Q: What are the two sequences?

A: The target is a DUF2521 domain-containing protein from Bacillaceae: MDIETNIDTSFLTRRRERQIKFERSVLRELSLAILKKSVQNYFAGLLTNSGLLFDQVIEEGCYDVALEVYLLGSSYSRLGYYGKPIEEVKASSLEERRNFSKALQDFIAYWGAKLDEQNEERLESQCDAFVDHWFMEGFVKGKMKYKMRLH

The starting design is a 71-residue minibinder: MQSKEARLAAWAALIKVKLRYVKALEEDDENADEYYEAYLFARDLYQKFVSGEITEEEFEEARERKPEYFQ

The two are predicted to dock like this:
Amino acid sequence: MDIETNIDTSFLTRRRERQIKFERSVLRELSLAILKKSVQNYFAGLLTNSGLLFDQVIEEGCYDVALEVYLLGSSYSRLGYYGKPIEEVKASSLEERRNFSKALQDFIAYWGAKLDEQNEERLESQCDAFVDHWFMEGFVKGKMKYKMRLH
Amino acid sequence: MQSKEARLAAWAALIKVKLRYVKALEEDDENADEYYEAYLFARDLYQKFVSGEITEEEFEEARERKPEYFQ
């Protein structure tokens, strides 16, 4: 009874290890300095005008969303490498990207000052743009890494 | 299942562990593998918490058993 179980366990373990190595390889190229500049680029106006606080907590939440969305974009890179048009990749990932944008909006609103309606709409727009940017960064870079077989 | 406030606080805790690992990768820190193990533990614990598989008390107890992971 152990042969099928052993084969299944060994195969799944090796598959998981390859996935982990791929993710580490992609993440190794990210820089916290680049993430910080990106956060400033997308959110500085809101931070300045709205009085948002907790620079460290909010920044770290933005960093995490960028990292996760980057990995999401990278996870679609294999399809793009084999020819799936970018429009289909964007359509396939739409709900996942919307979920990340909404999660970031909730995080910023919880840890920051309450926003008026105008700033809430701007926050939504900036979160969408931030997520879309990091998705495309991960997608493009992941295609390069997949081509180079950096696992 | 878990309150929104509890989920957001748990997420902030995971973020700290994750970013420590990311920084270690960037700096070629000799402790990067140890920080990766902490990240995997924290990620798994967070997922169990937000899914409702474990309670807030069980979540906190697990963190207290591995305090070095959440530094």

Q: Where does the binder sit?

A: Its first helix lies across a mostly helical site. The helix begins against the target's D106, F107, Y110 and W111, passes the acidic E60, D64 and E68, and ends near R24, L27, R28 and the loop residues L30 and S31. The second helix reaches the target's I20 and R24. Every structure and binding effect here is computed, not measured.

Q: The first mutant is E34L, in the binder's second helix, where the glutamate has no steady target contact. How does it fare?

A: It ranks lower, so the starting design remains the running best. The leucine makes no steady contact either. Elsewhere, the binder's V22 and L25 gain packing, while its E26 loses a hydrogen bond to the backbone of target L32. These indirect shifts offer no clear explanation.

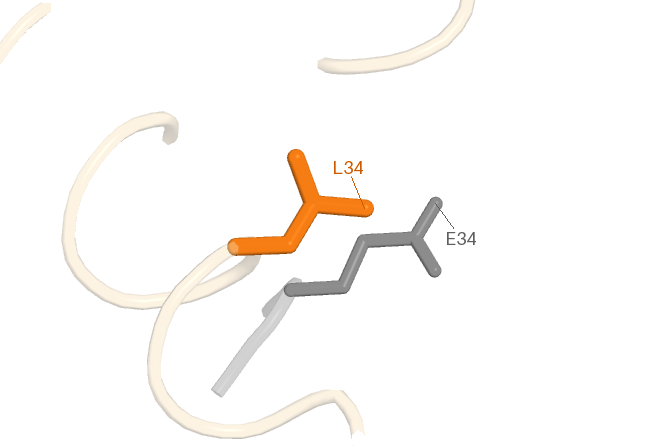
E34L, with no target residue close enough to draw; close-ups show the old side chain in gray, the new one in orange and target residues in blue. These views use one predicted model apiece and draw its polar contacts as dashes; the text counts only contacts that most of the models share.

Q: What about E5P? This glutamate, near the start of the first helix, packs against target Y110.

A: The mutation is predicted to be beneficial and is carried forward. Proline keeps the contact with Y110. It is often well tolerated in the first turn of a helix, and its rigid, nonpolar ring may suit the tyrosine better than a flexible, charged chain does.

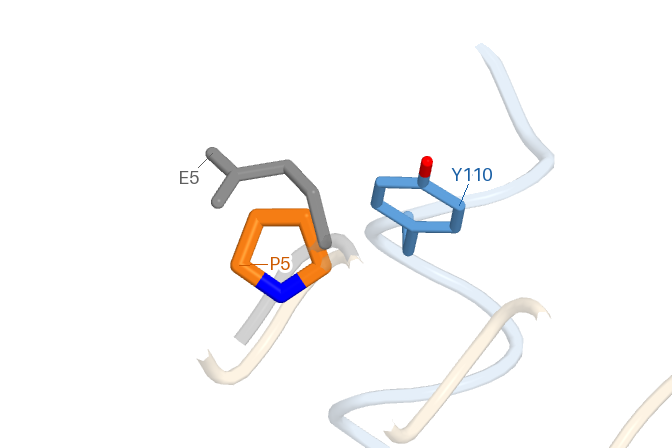
E5P with target Y110.

Q: One turn along, the binder's A9 only grazes target W111. What does A9E do?

A: Predicted affinity rises, and A9E joins the running best. The glutamate packs against the target's Y110 and W111 and forms a hydrogen bond to Y110. The longer side chain probably helps by reaching aromatic surface that alanine leaves uncovered.

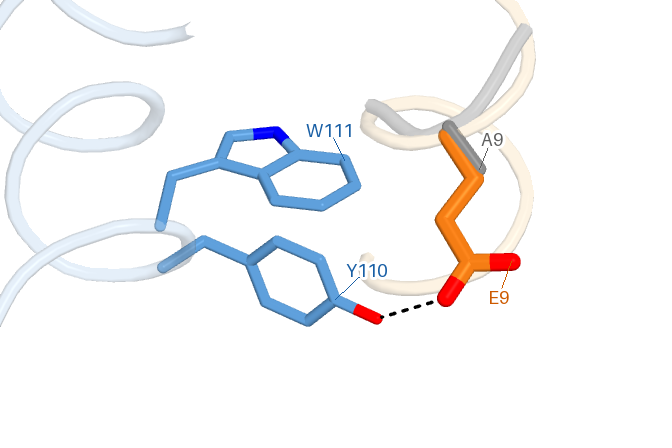
A9E with target Y110 and W111.

Q: And A62G, in the third helix, where the alanine has no lasting contact with the target?

A: That is predicted to be neutral and is not kept. Glycine also stays clear of the target, so there is probably little at the interface for it to change.

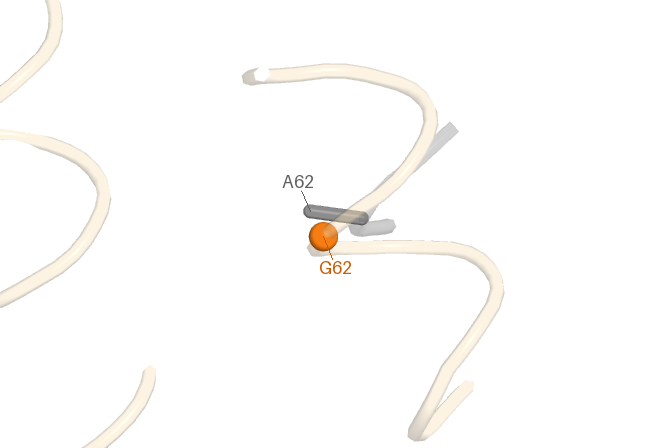
A62G, with no target residue near enough to be drawn.

Q: Next is L25F+E26W+A32V. At the end of the first helix, L25 packs against target R28 and makes a backbone hydrogen bond to it. E26 touches target S31 and bonds to the backbone of L32, while the binder's A32 has no steady contact. What happens?

A: This mutant ranks higher and becomes the running best. F25 keeps both interactions with R28 and adds packing against the target's R24 and L27. W26 hydrogen-bonds to the target backbone at L27 and L30 and packs against L30, S31, L32 and L67. The binder's V32 stays out of contact.

Elsewhere, binder K16 pairs with target E60 and binder V22 meets target L67, while the second helix loses its contacts with R24 and I20. Larger side chains plausibly cover this leucine-rich patch better, but this mutant alone cannot assign credit among its mutations.

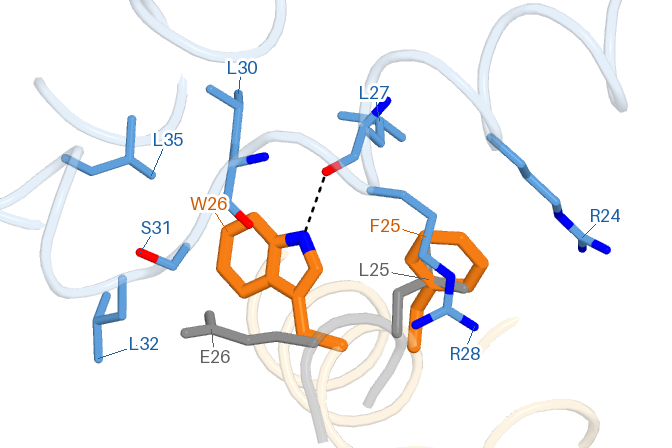
L25F+E26W with target R24, L27, R28, L30, S31, L32 and L35.

Q: Back near the start of the helix, L8 lies against the target's D106, F107 and Y110. How does L8D compare?

A: It is predicted to be deleterious, so leucine stays. Aspartate retains only the Y110 contact, and the salt bridge from binder K4 to target D106 disappears. A short, negative side chain is probably a poor match for aromatic rings, and it may also repel D106.

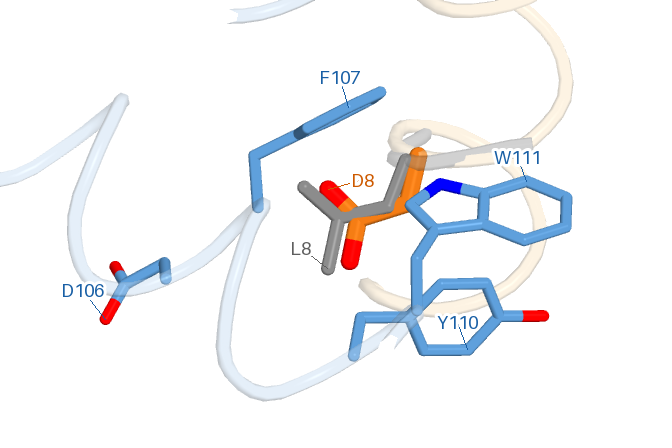
L8D with target D106, F107, Y110 and W111.

Q: And L8I, replacing that same leucine?

A: Predicted affinity holds about level, and the running best is unchanged. Isoleucine keeps the leucine's partners and adds target W111, although binder A12 loses its own contact with W111. Taken with L8D, this suggests that nonpolar bulk matters here more than the exact branching.

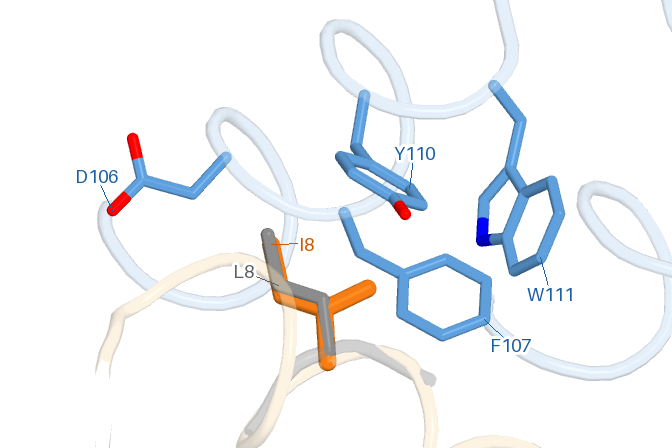
L8I with target D106, F107, Y110 and W111.

Q: In the second helix, Y39 just brushes target E68. What comes of Y39M?

A: It ranks about the same and is left behind. Methionine has no steady target contact, while binder Y36 regains its packing against target I20. The tyrosine's marginal contact seems to be worth little.

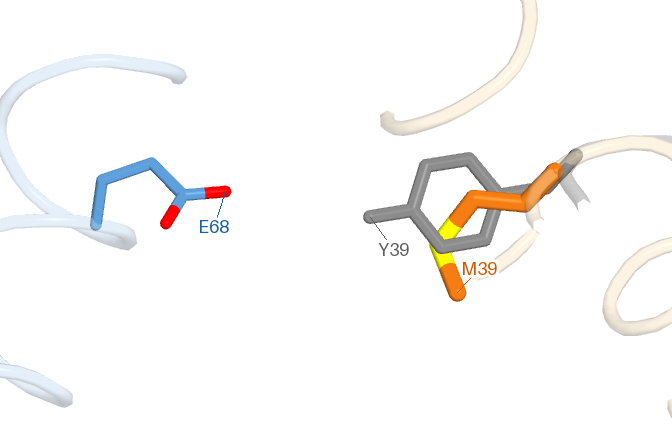
Y39M with target E68.

Q: Now take L8P+E9D+F25V. L8 covers the target's D106, F107 and Y110, E9 engages Y110 and W111, and F25 rests on R24, L27 and R28. What is the result?

A: Predicted affinity falls sharply, and none of these is kept. P8 touches only Y110. D9 loses Y110 and hardly reaches W111. V25 still packs against R24 and R28, but gives up L27 and the backbone hydrogen bond. The binder's K4, P5 and K23 also lose contacts, though Y21, D33 and Y36 gain some.

Packing thins at both ends of the helix, and a proline beyond the first turn may distort it. These are plausible causes, but their shares cannot be separated.

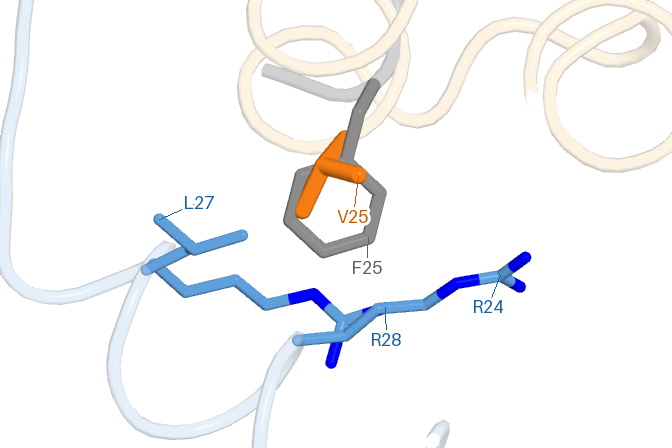
F25V with target R24, L27 and R28.

Q: What about K4R+K23R+Y36I? K4 forms a salt bridge with target D106, K23 packs against target L32, and Y36 lightly touches the target's I20 and R24.

A: The mutant ranks far lower and is dropped. The binder shifts on the target, leaving R4 and I36 without steady contacts, while R23 pairs with target E60. Binder R43 gains salt bridges to the target's E23 and E68, and binder L40 meets I20. However, the binder's A12 and I15 come off F107, and its E9 comes off W111.

The new salt bridges apparently do not make up for the lost aromatic packing. Which mutation drives the shift is unclear.

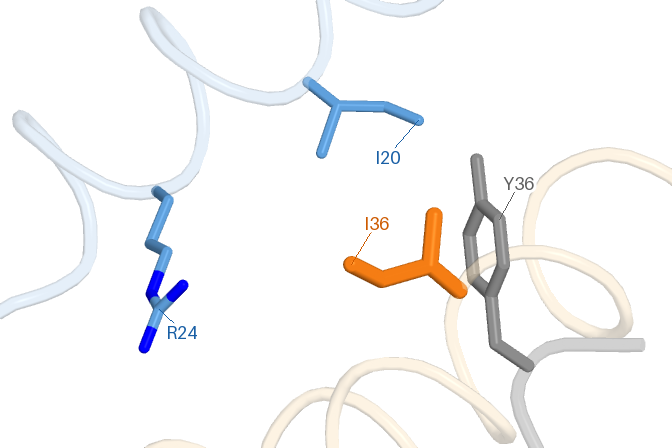
Y36I with target I20 and R24.

Q: Suppose that lysine against target L32 changes alone, as K23I?

A: The predicted effect is neutral, so lysine remains. Isoleucine makes no steady target contact, which suggests that the lysine's packing on L32 contributes little.

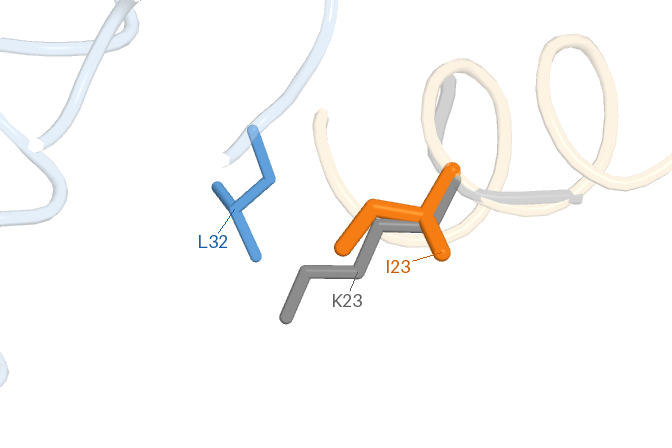
K23I with target L32.

Q: F25 packs against the target's R24, L27 and R28, with a backbone hydrogen bond to R28. How does F25M do?

A: There is no real change in rank, and phenylalanine is retained. Methionine touches R24 and L27 but loses R28. Meanwhile, the binder's W26 picks up R28, Y21 packs against R24, and Y36 against I20. A flexible nonpolar chain seems adequate, perhaps because other residues compensate.

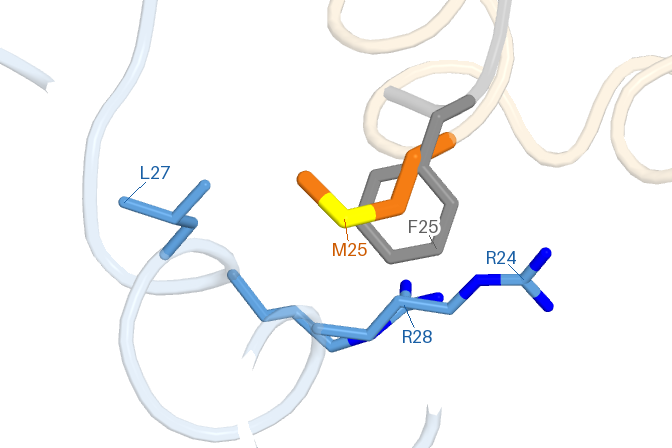
F25M with target R24, L27 and R28.

Q: Next door, W26 bonds to the target backbone at L27 and L30 and packs against L30, S31, L32 and L67. What does W26M give?

A: Predicted affinity falls, so tryptophan stays. Methionine keeps the packing against L30, S31 and L32, but loses L67 and the hydrogen bonding. It has neither the broad ring nor the NH donor of tryptophan, and either could account for the drop.

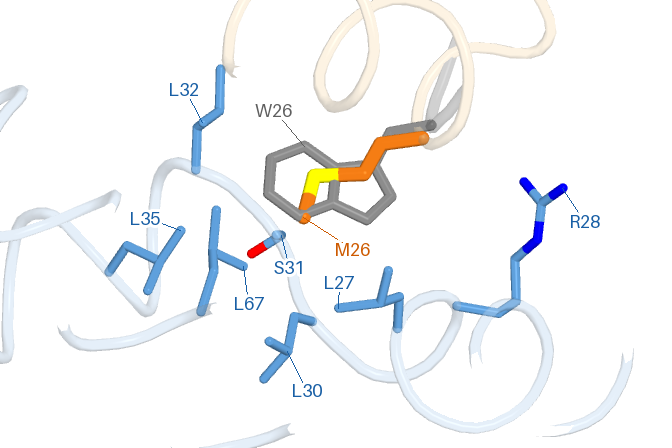
W26M with target L27, R28, L30, S31, L32, L35 and L67.

Q: F25L restores the starting residue where phenylalanine rests on the target's R24, L27 and R28. Where does it rank?

A: About level with the running best, which keeps F25. Leucine packs against the same residues, without the backbone hydrogen bond. Binder D28 loses a salt bridge to target R28, while the second helix regains its contacts with R24 and I20.

An aromatic ring therefore looks unnecessary at position 25. Together with W26M, this points to E26W as the likeliest source of the gain from L25F+E26W+A32V, although A32V is never isolated.

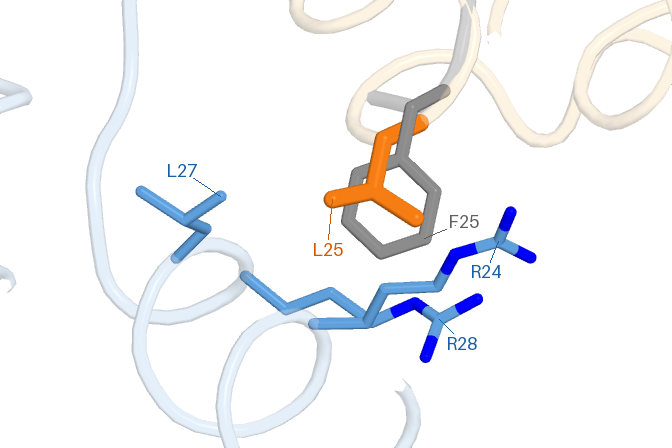
F25L with target R24, L27 and R28.

Q: Midway along the first helix, I15 packs against the target's E60, D64 and F107. What about I15H?

A: It is predicted to be deleterious and is not adopted. Histidine keeps those partners, adds G61 and hydrogen-bonds to D64. But binder W11 loses its own hydrogen bond to D64, and binder K16 loses its salt bridge to E60, even as K18 gains packing on E68. The polar ring may compete with W11 for D64 and suit F107 less well than isoleucine does.

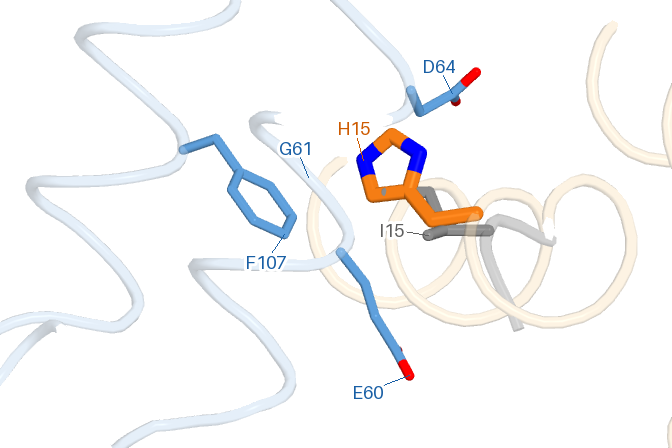
I15H with target E60, G61, D64 and F107.

Q: E9 packs against the target's Y110 and W111 and hydrogen-bonds to Y110. What does E9V do?

A: It is predicted to be neutral, and glutamate stays. Valine packs against both rings without the hydrogen bond. Since it matches glutamate, which outranks alanine, covering the rings probably matters more than the charge or that bond.

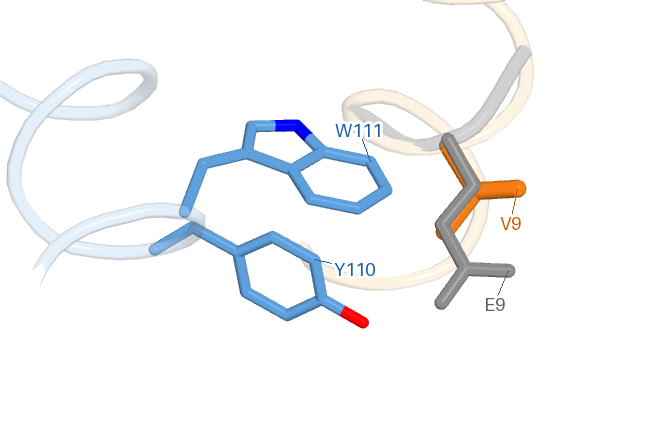
E9V with target Y110 and W111.

Q: Which design is best overall?

A: The one carrying E5P+A9E+L25F+E26W+A32V, which ranks far higher than the start and has a confidently predicted interface: MQSKPARLEAWAALIKVKLRYVKAFWEDDENVDEYYEAYLFARDLYQKFVSGEITEEEFEEARERKPEYFQ

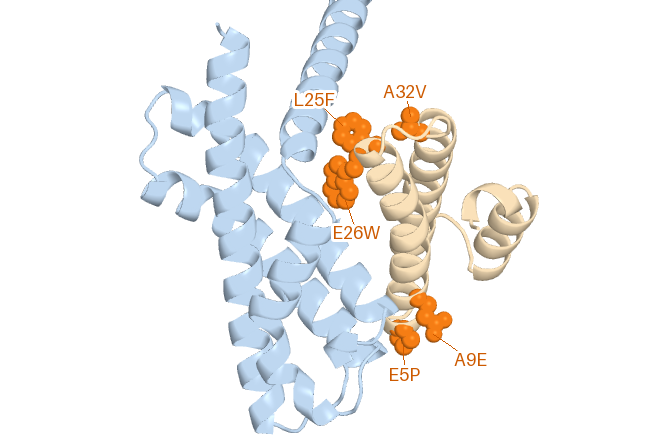
The final complex, with the target in pale blue, the binder in pale orange and side chains that differ from the start as orange spheres.

Q: What does this target want from a binder?

A: The predictions favor one long helix with good packing at both ends. Against the target's F107, Y110 and W111, they favor proline at binder position 5, leucine or isoleucine at 8, and a side chain at 9 that reaches both Y110 and W111, such as glutamate or valine.

In the middle, they favor isoleucine over histidine at 15. The binder's W11 hydrogen-bonds to target D64, and its K4, K16 and K18 pair with the target's acidic residues, though none of these is tested alone. At the far end, tryptophan is favored at 26, where it combines packing with hydrogen bonding to the target backbone, while 25 accepts phenylalanine, leucine or methionine.

The predictions argue against aspartate at 8, methionine at 26, leucine at 34 despite its lack of contacts, and combinations that strip packing from the target's aromatic patch, even when new salt bridges form in exchange.